An arginine on one of the target's helices stood out at this site, offering a binder both a positive charge to pair with and a long aliphatic stem to lie against. The target was a response regulatory domain-containing protein from Planctomycetia, possibly just one domain of it, and the binder was a 70-residue minibinder.

Target sequence: MIAYLSHDQVNRTLVRRMARRLGLDLVVLSLKEADQAVAADLLVLDLDSLPSDTRSKLFLRVGNGELRSGVAVHSYHLTSSEARTLQVAGVRVTRRLTAAVFVVRKLAVA

Starting binder sequence: MKNSEVFATADSPDEQVRRVLAELRAEFDRRMAAGDDDRAVDRVIRLMDVLEARLAGRPIPEDLFAEFPD

The two are predicted to dock like this:
């Protein structure tokens, strides 16, 4: 299962529309469905959408390799230090939502 | 060419719409690959949705005009 997790309904709507046009079998999840997200084989996180406590917890888990899934992140607000931490953990880091979705498409084709 | 209406004669209105759809799909692919602005990409998707509904003879979905219905 490939999943996109966001607390922002606008971003969830945009990702649904893009995934449909790309022919991606991408499950779009809200925070109410976060347990499905952590069970995904590939997870895309909208870090900017997350409440502060949730963002902090997920950043630590992802950065420490505690999720078994492949992970990609999009955020406009990562510091250089945060981005480096995630990249060292093998996380794909992007700014724009469109780039994050396209990373998933490239990985799904592989 | 008398037998090749697709390539030799003026296109029907529906064929013109299909050509515009192909151009919009190419634009969508380019913008996605470039990681372009999400609202600009969404506008391309919504235009494609309108034209596809027209070809199918379906009414245009009301939520298509609501920017974010969810």
């Amino acid at each position: 299962m490939i999943a996109y997790l966001s607390h922002d309904q606008v971003n969830r709507t945009l990702v649904r529309r893009m995934a449909r046009r790309l022919g991606l079998d991408l499950v779009v999840l809200s925070l109410k469905e976060a347990d499905q997200a952590v069970a995904a084989d590939l997870l895309v996180l909208d870090l900017d959408s997350l409440p502060s406590d949730t963002r902090s917890k997920l950043f630590l888990r992802v950065g420490n390799g505690e999720l078994r899934s492949g992970v990609a992140v999009h955020s406009y607000h990562l510091t250089s230090s945060e981005a480096r931490t995630l990249q060292v953990a093998g996380v794909r880091v992007t700014r724009r939502l469109t780039a994050a979705v396209f990373v998933v498409r490239k990985l799904a084709v592989a | 060419m008398k037998n090749s209406e697709v390539f030799a004669t003026a296109d029907s209105p529906d064929e013109q719409v299909r050509r515009v759809l192909a151009e919009l799909r190419a634009e969508f692919d380019r913008r996605m690959a470039a990681g372009d602005d999400d609202r600009a990409v969404d506008r391309v998707i919504r235009l494609m949705d309108v034209l596809e509904a027209r070809l199918a003879g379906r009414p245009i979905p009301e939520d298509l005009f609501a920017e974010f219905p969810d």

Every complex described here was modeled, and every binding outcome was a prediction drawn from those models, not a measurement.

The arginine, target Arg21, shared a helical face with Leu14, Arg17, Met18 and Leu22. Beside it lay a second stretch of the target, running from the loop residue Arg96 into a helix bearing Thr98, Val101 and Phe102. The starting binder covered this surface mainly with its second helix (Arg25, Phe28, Met32, Ala33), its third helix (Asp38 to Glu52) and the loop between them, while its tail reached toward target Val10, Thr13 and Leu14. Each variant was made from the best design so far, called the parent, and compared with it.

G35V and D37E, both in the binder's connecting loop, were predicted to impair binding severely. In the parent, the backbone of Gly35 hydrogen-bonded to target Arg96 and Thr98, while Asp37 only brushed those residues. The variant could not be placed reliably on the target. A branched valine may have been unable to adopt the turn that glycine allowed, though the two mutations were not separated. Neither was kept.

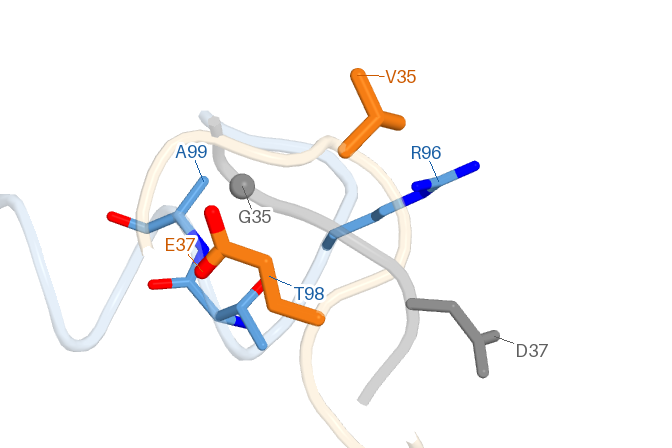
G35V and D37E overlaid on the parent's pose near target Arg96, Thr98 and Ala99, with old side chains in gray, new ones in orange and target residues in blue. These views use one predicted model apiece and draw its polar contacts as dashes; the description keeps to bonds found in a majority of the models.

For D37P, D49E and F68H together, the predicted effect was strongly negative. Binder Asp49 had formed salt bridges with target Arg20 and Arg21, Phe68 had rested against target Val10, Thr13 and Leu14, and Asp37 had been at the fringe. No dependable complex emerged. Proline could have strained the loop, glutamate could have moved the charge out of position, and histidine offered a less hydrophobic ring, so the cause remained open. The starting design stayed as the parent.

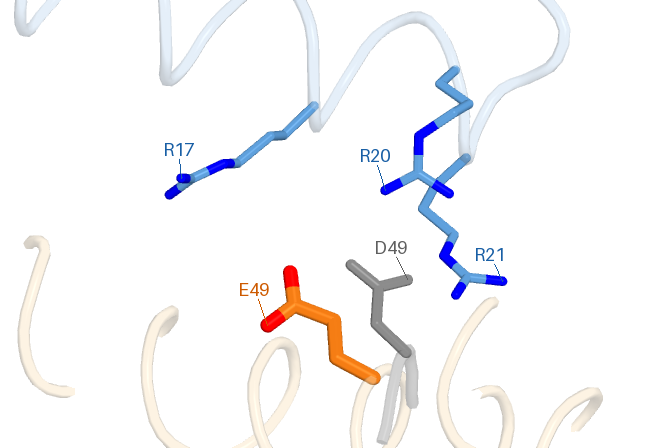
D49E overlaid on the parent's pose, beside target Arg17, Arg20 and Arg21.

The pair D29R and P69A was predicted to impair binding greatly and was discarded. Asp29, in the binder's second helix, had no persistent target contact, and Pro69, in the tail, only grazed target Thr13, yet the variant had no well-defined placement. Those contacts did not explain the loss, although swapping an acid for an arginine may have been unfavorable near such an arginine-rich surface.

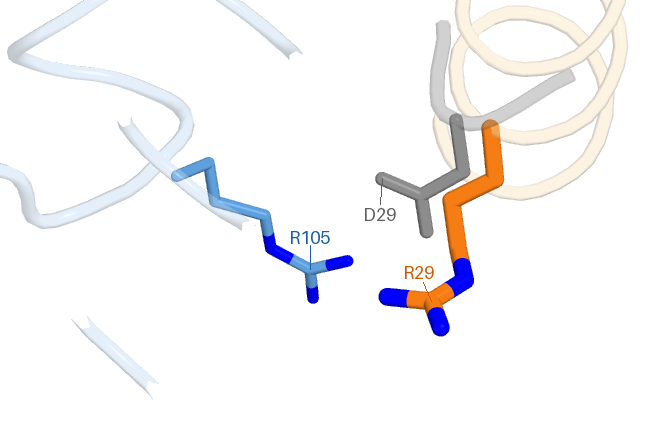
D29R overlaid on the parent's pose, with target Arg105.

P13S was predicted to improve binding by a large margin. This position, in the loop between the binder's first two helices, made no lasting contact with the target as either proline or serine. Elsewhere, binder Asp49 gained a salt bridge to target Arg17. The benefit was presumably indirect, perhaps because a more flexible loop let the helices settle differently. This variant became the parent.

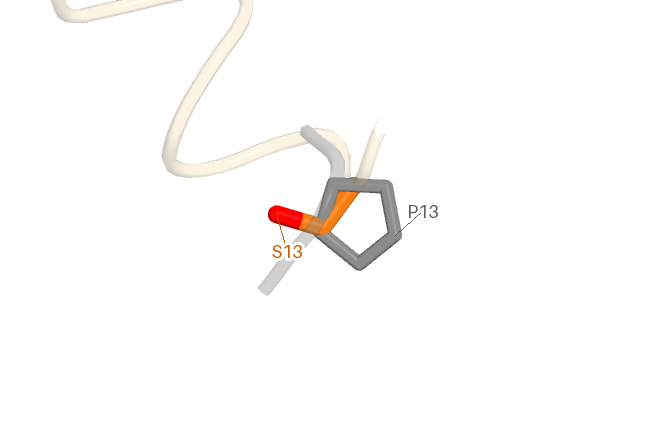
P13S, with no target residue close enough to be drawn.

Combining F28Y with I45V had a strongly negative predicted effect. Binder Phe28 had lain against target Arg21 and Leu22, and Ile45, on the third helix, against target Arg17, Met18 and Arg21. The modeling no longer settled on a binding mode. Both mutations were chemically modest, but one added a hydroxyl to a hydrophobic contact and the other removed a carbon from the middle of the interface. Either could have spoiled a close fit, and both were dropped.

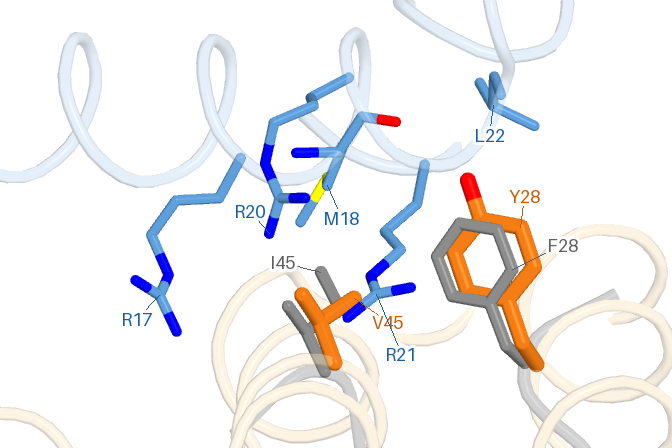
I45V and F28Y overlaid on the parent's pose, with target Arg17, Met18, Arg20, Arg21 and Leu22.

A10L, D38N and F68Y were together predicted to improve binding. Position 10, in the binder's first helix, stayed clear of the target. At the start of the third helix, Asp38 had touched target Leu14 and Leu97, whereas Asn38 touched only Leu97. In the tail, Tyr68 just skimmed target Leu14, giving up most of the phenylalanine's contact. Binder Arg46 came to lie against target Arg17, and the bridge from Asp49 to that arginine disappeared.

Removing a charge beside the leucines may have helped, but no single mutation could be credited. The result did suggest that close packing by the tail was dispensable. All three mutations were carried into the new parent.

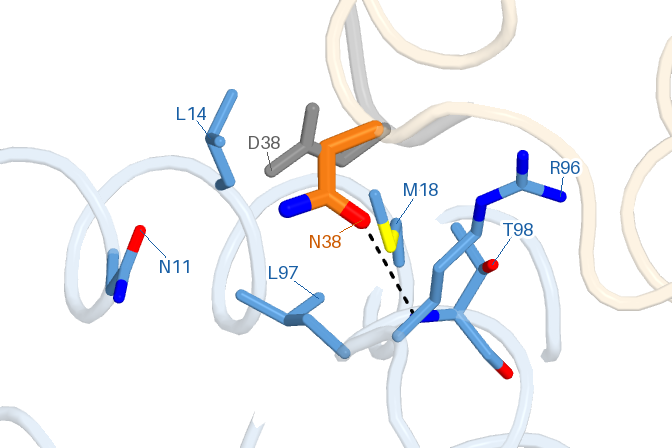
D38N among target Asn11, Leu14, Met18, Arg96, Leu97 and Thr98.

With E15D, predicted binding was essentially unchanged. Neither glutamate nor aspartate at this position in the binder's second helix engaged the target, and the exchange preserved the charge, so a neutral result made sense. The parent was retained.

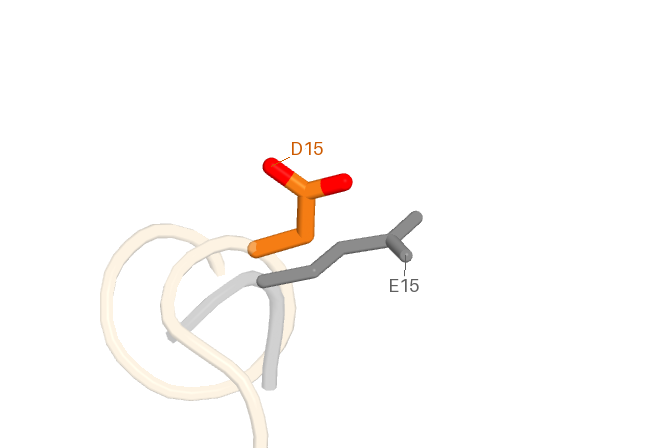
E15D, which had no target residue near enough to show.

D36E with I45R was predicted to impair binding sharply. The backbone of binder Asp36 had hydrogen-bonded to target Thr98, and Ile45 had sat against target Met18 between Arg17 and Arg21. The variant lacked a credible docked arrangement. An arginine at 45 would have put a positive charge between like charges and removed a hydrophobic contact, which made it the likelier culprit, but the loop mutation could also have contributed. Neither went forward.

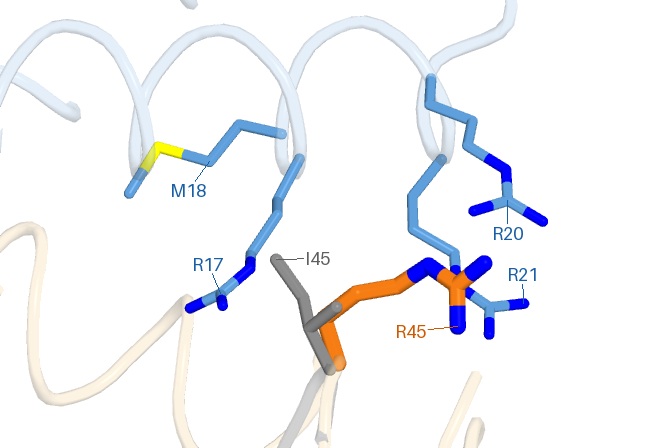
I45R overlaid on the parent's pose, facing target Arg17, Met18, Arg20 and Arg21.

The predicted effect of D11G, E15D and F65R was about neutral. These positions lay in the binder's first, second and fourth helices, and none held a contact with the target before or after mutation. Even replacing an aromatic ring with a charge was tolerated in this combination, but it brought no advantage and the parent stayed.

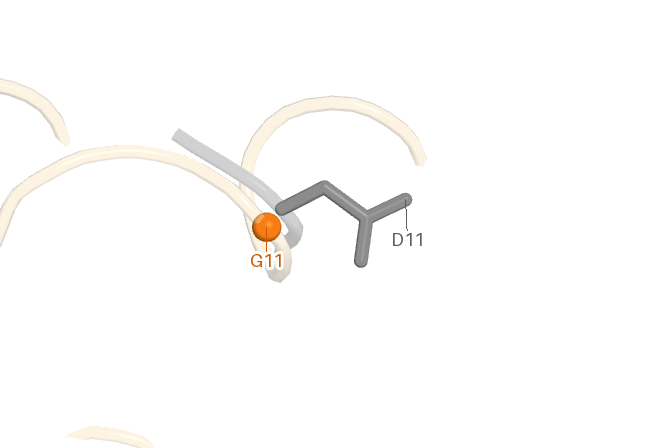
D11G, with no target residue within drawing range.

Q16R and E67K had a negative predicted effect and were not adopted. The old and new side chains, in the binder's second and fourth helices, all lacked stable target contacts, but binder Arg46 lost its packing against target Arg17. Both mutations made the binder more positive, which may have been unfavorable near a basic site. Direct contacts at the mutated positions offered no explanation.

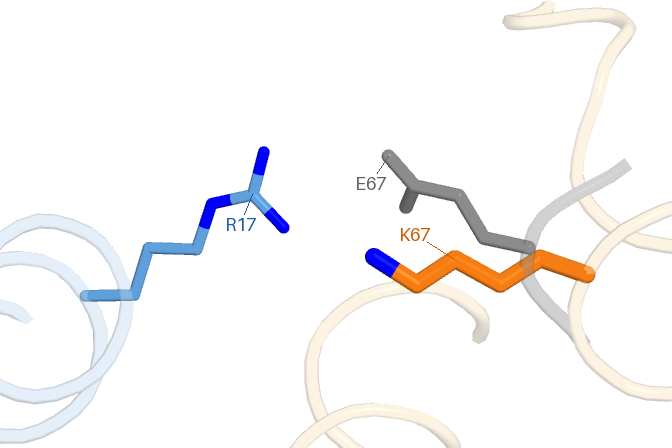
E67K, shown with target Arg17.

On its own, G35E was predicted to impair binding. Glu35 kept the binder loop's backbone hydrogen bonds to target Arg96 and Thr98 and added a contact with target Ala99, but binder Ala33 came away from target Phe102. Making room for a side chain may have shifted the end of the second helix. Together with the earlier valine variant, this suggested that glycine suited the turn best, and Gly35 was retained.

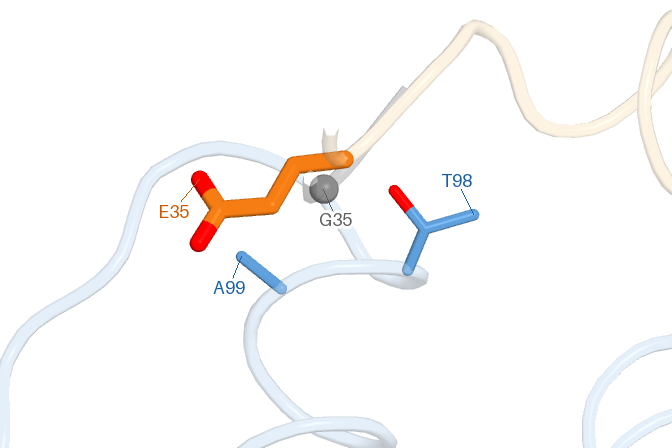
G35E next to target Thr98 and Ala99.

The single mutation D49S had a large negative predicted effect. The salt bridge from binder Asp49 to target Arg21 became a hydrogen bond from serine, and binder Arg46 no longer lay against target Arg17. Because nothing else was mutated, this was the clearest evidence for the value of the aspartate: a neutral hydroxyl could reach the arginine but apparently could not replace the charge pairing. Asp49 was kept.

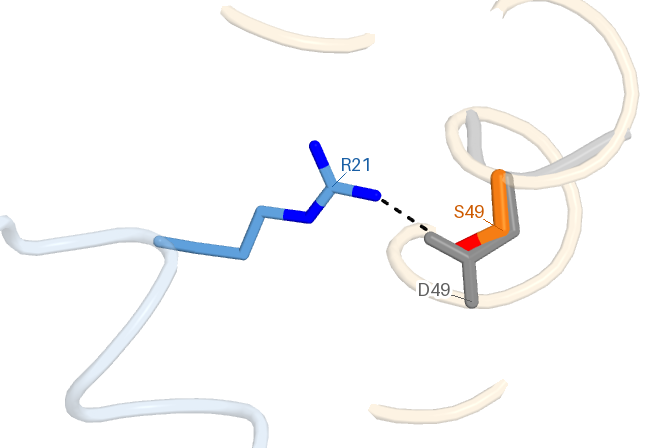
D49S beside target Arg21.

D37E, D42M and I45Y were predicted to impair binding heavily. Binder Asp42 had touched target Leu14 and formed a salt bridge with Arg17, Ile45 had covered target Met18 and the flanking arginines, and Asp37 had been peripheral. No trustworthy placement was found. Methionine removed the partner for Arg17, and tyrosine may have been too bulky for the space isoleucine filled, though their shares of the loss were unknown. The parent was unchanged.

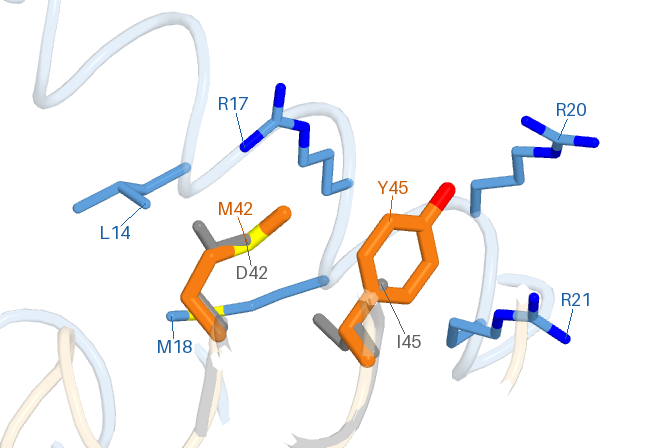
I45Y and D42M overlaid on the parent's pose, with target Leu14, Arg17, Met18, Arg20 and Arg21.

For R25Y, F28M and M32Y, all along the binder's second helix, the predicted effect was again strongly negative. Arg25 had hydrogen-bonded to the backbone of target Arg21, Phe28 had covered target Arg21 and Leu22, and Met32 had nestled among target Met18, Thr98, Val101 and Phe102. The variant's position on the target was left uncertain. A rigid ring at 32 might have fitted poorly where a flexible chain had been, but the neighboring contacts were altered too. The set was discarded.

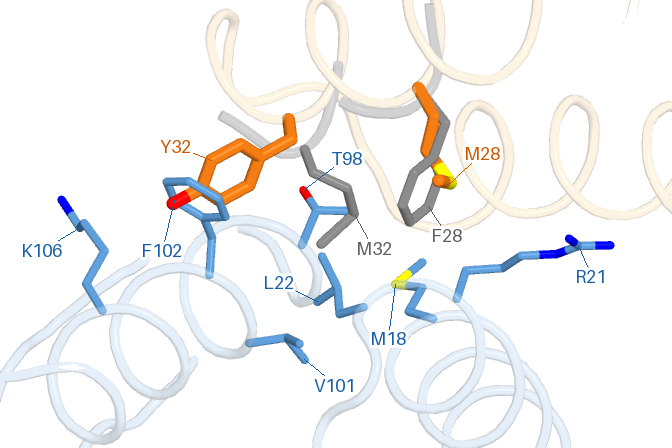
M32Y and F28M overlaid on the parent's pose, with target Met18, Arg21, Leu22, Thr98, Val101 and Phe102.

A large impairment of binding was predicted for M32H with N38S. Binder Met32 had occupied the largely hydrophobic patch around target Met18 and Phe102, and Asn38 had touched target Leu97. No convincing complex formed in the models. A polar imidazole seemed ill suited to that patch, and serine may have been too short to reach the leucine. Neither was tested alone, and neither was kept.

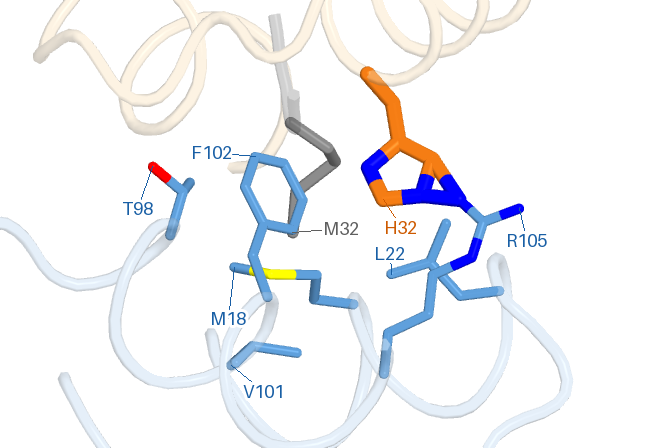
M32H amid target Met18, Leu22, Thr98, Val101, Phe102 and Arg105.

A33W, D42M and R46W had a strongly negative predicted effect. Binder Ala33 had sat against target Phe102, Asp42 had paired with target Arg17, and Arg46 had lain alongside Arg17 despite their like charges. The variant found no reliable position. Any relief of that repulsion may have been outweighed by the lost salt bridge or by crowding from the tryptophans. The parent stood.

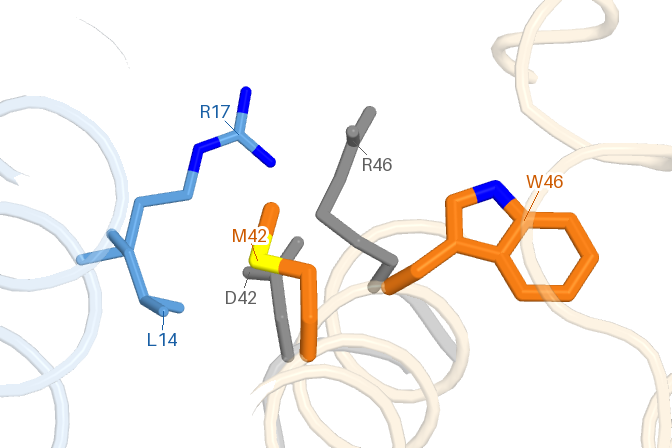
D42M and R46W near target Leu14 and Arg17.

M32L, D49N and E52G were predicted to impair binding markedly, and the binder docked in a different pose. Leu32 left the Phe102 patch to lie against target Arg17, Met18 and Arg21, with a backbone hydrogen bond to Arg21. Asn49 hydrogen-bonded to target Asn11 and Tyr76, and Gly52 had no lasting contact. Binder Asp49 and Glu52 had both paired with target Arg21, so losing these acids plausibly released the original orientation, although the leucine may have played a part. The variant was set aside.

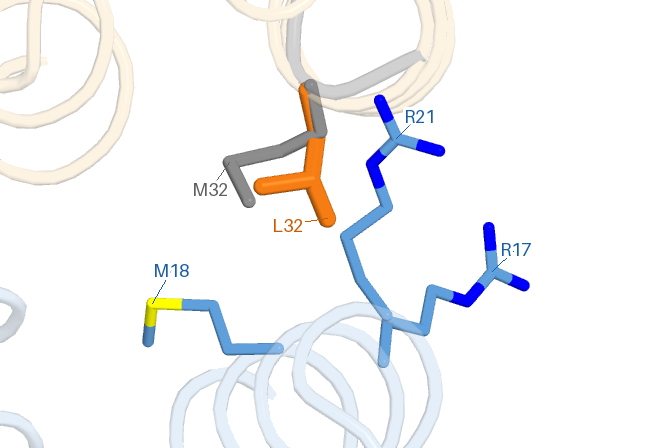
M32L with the parent overlaid on the variant's pose, beside target Arg17, Met18 and Arg21.

N3T with N38K was predicted to improve binding. Position 3, in the binder's first helix, remained away from the target. Where Asn38 had touched only target Leu97, Lys38 lay along both Leu14 and Leu97 and hydrogen-bonded to target Asn11. Binder Asp36 also gained a salt bridge with target Arg96. Lysine's long stem and polar tip seemed well matched to leucines bordered by an asparagine, although N3T was never separated from it. Both mutations were kept.

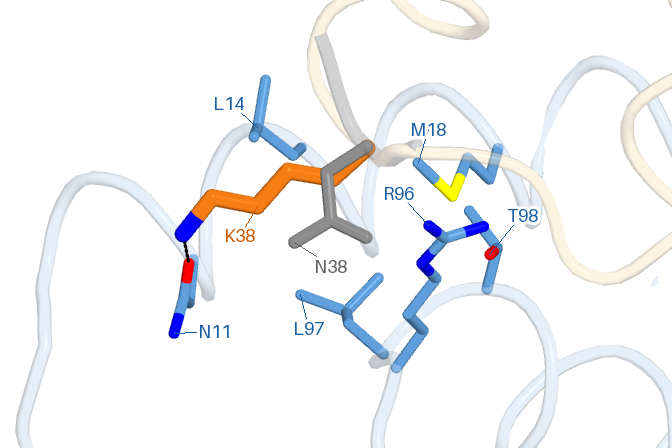
N38K among target Asn11, Leu14, Met18, Arg96, Leu97 and Thr98.

That variant was the best design overall. It differed from the start by N3T, A10L, P13S, D38K and F68Y, had a confidently modeled interface, and was predicted to bind far better than the starting design.

Final binder sequence: MKTSEVFATLDSSDEQVRRVLAELRAEFDRRMAAGDDKRAVDRVIRLMDVLEARLAGRPIPEDLFAEYPD

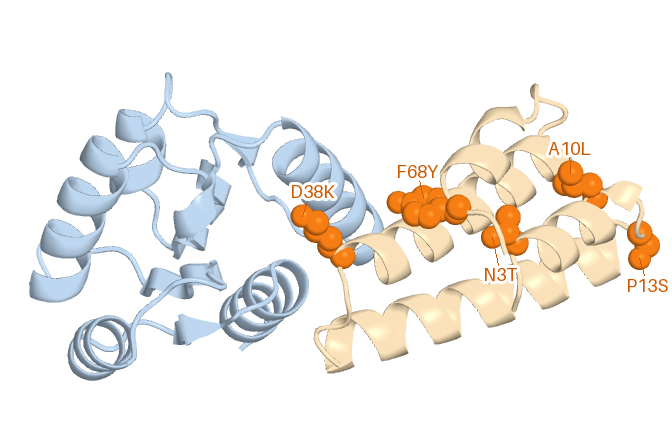
The whole final complex, with the target in pale blue, the binder in pale orange and the side chains that differ from the start as orange spheres.

Overall, the predictions favored a close hydrophobic fit bordered by acids. At the center, binder Met32 filled the patch formed by target Met18, Leu22, Thr98, Val101 and Phe102, supported by Phe28, a small Ala33, Val41, Ile45 and Met48, with Arg25 bonding to the backbone of target Arg21. Around it, binder Asp49 and Glu52 paired with target Arg21, Asp42 with Arg17, and Asp36 with Arg96. The models also preferred glycine at binder position 35, a long side chain with a polar tip at 38, and serine over proline at 13, away from the interface.

The predictions argued against neutralizing the acids that faced the target's arginines, adding a side chain at 35, or changing the size or polarity of residues 28, 32 and 45. Added positive charge generally fared poorly, apart from Lys38, which had contacts of its own, and the tolerated Arg65. The evidence was firmest for Ser13, Gly35 and Asp49, which were tested singly, while the other preferences were inferred from contacts and combined mutations.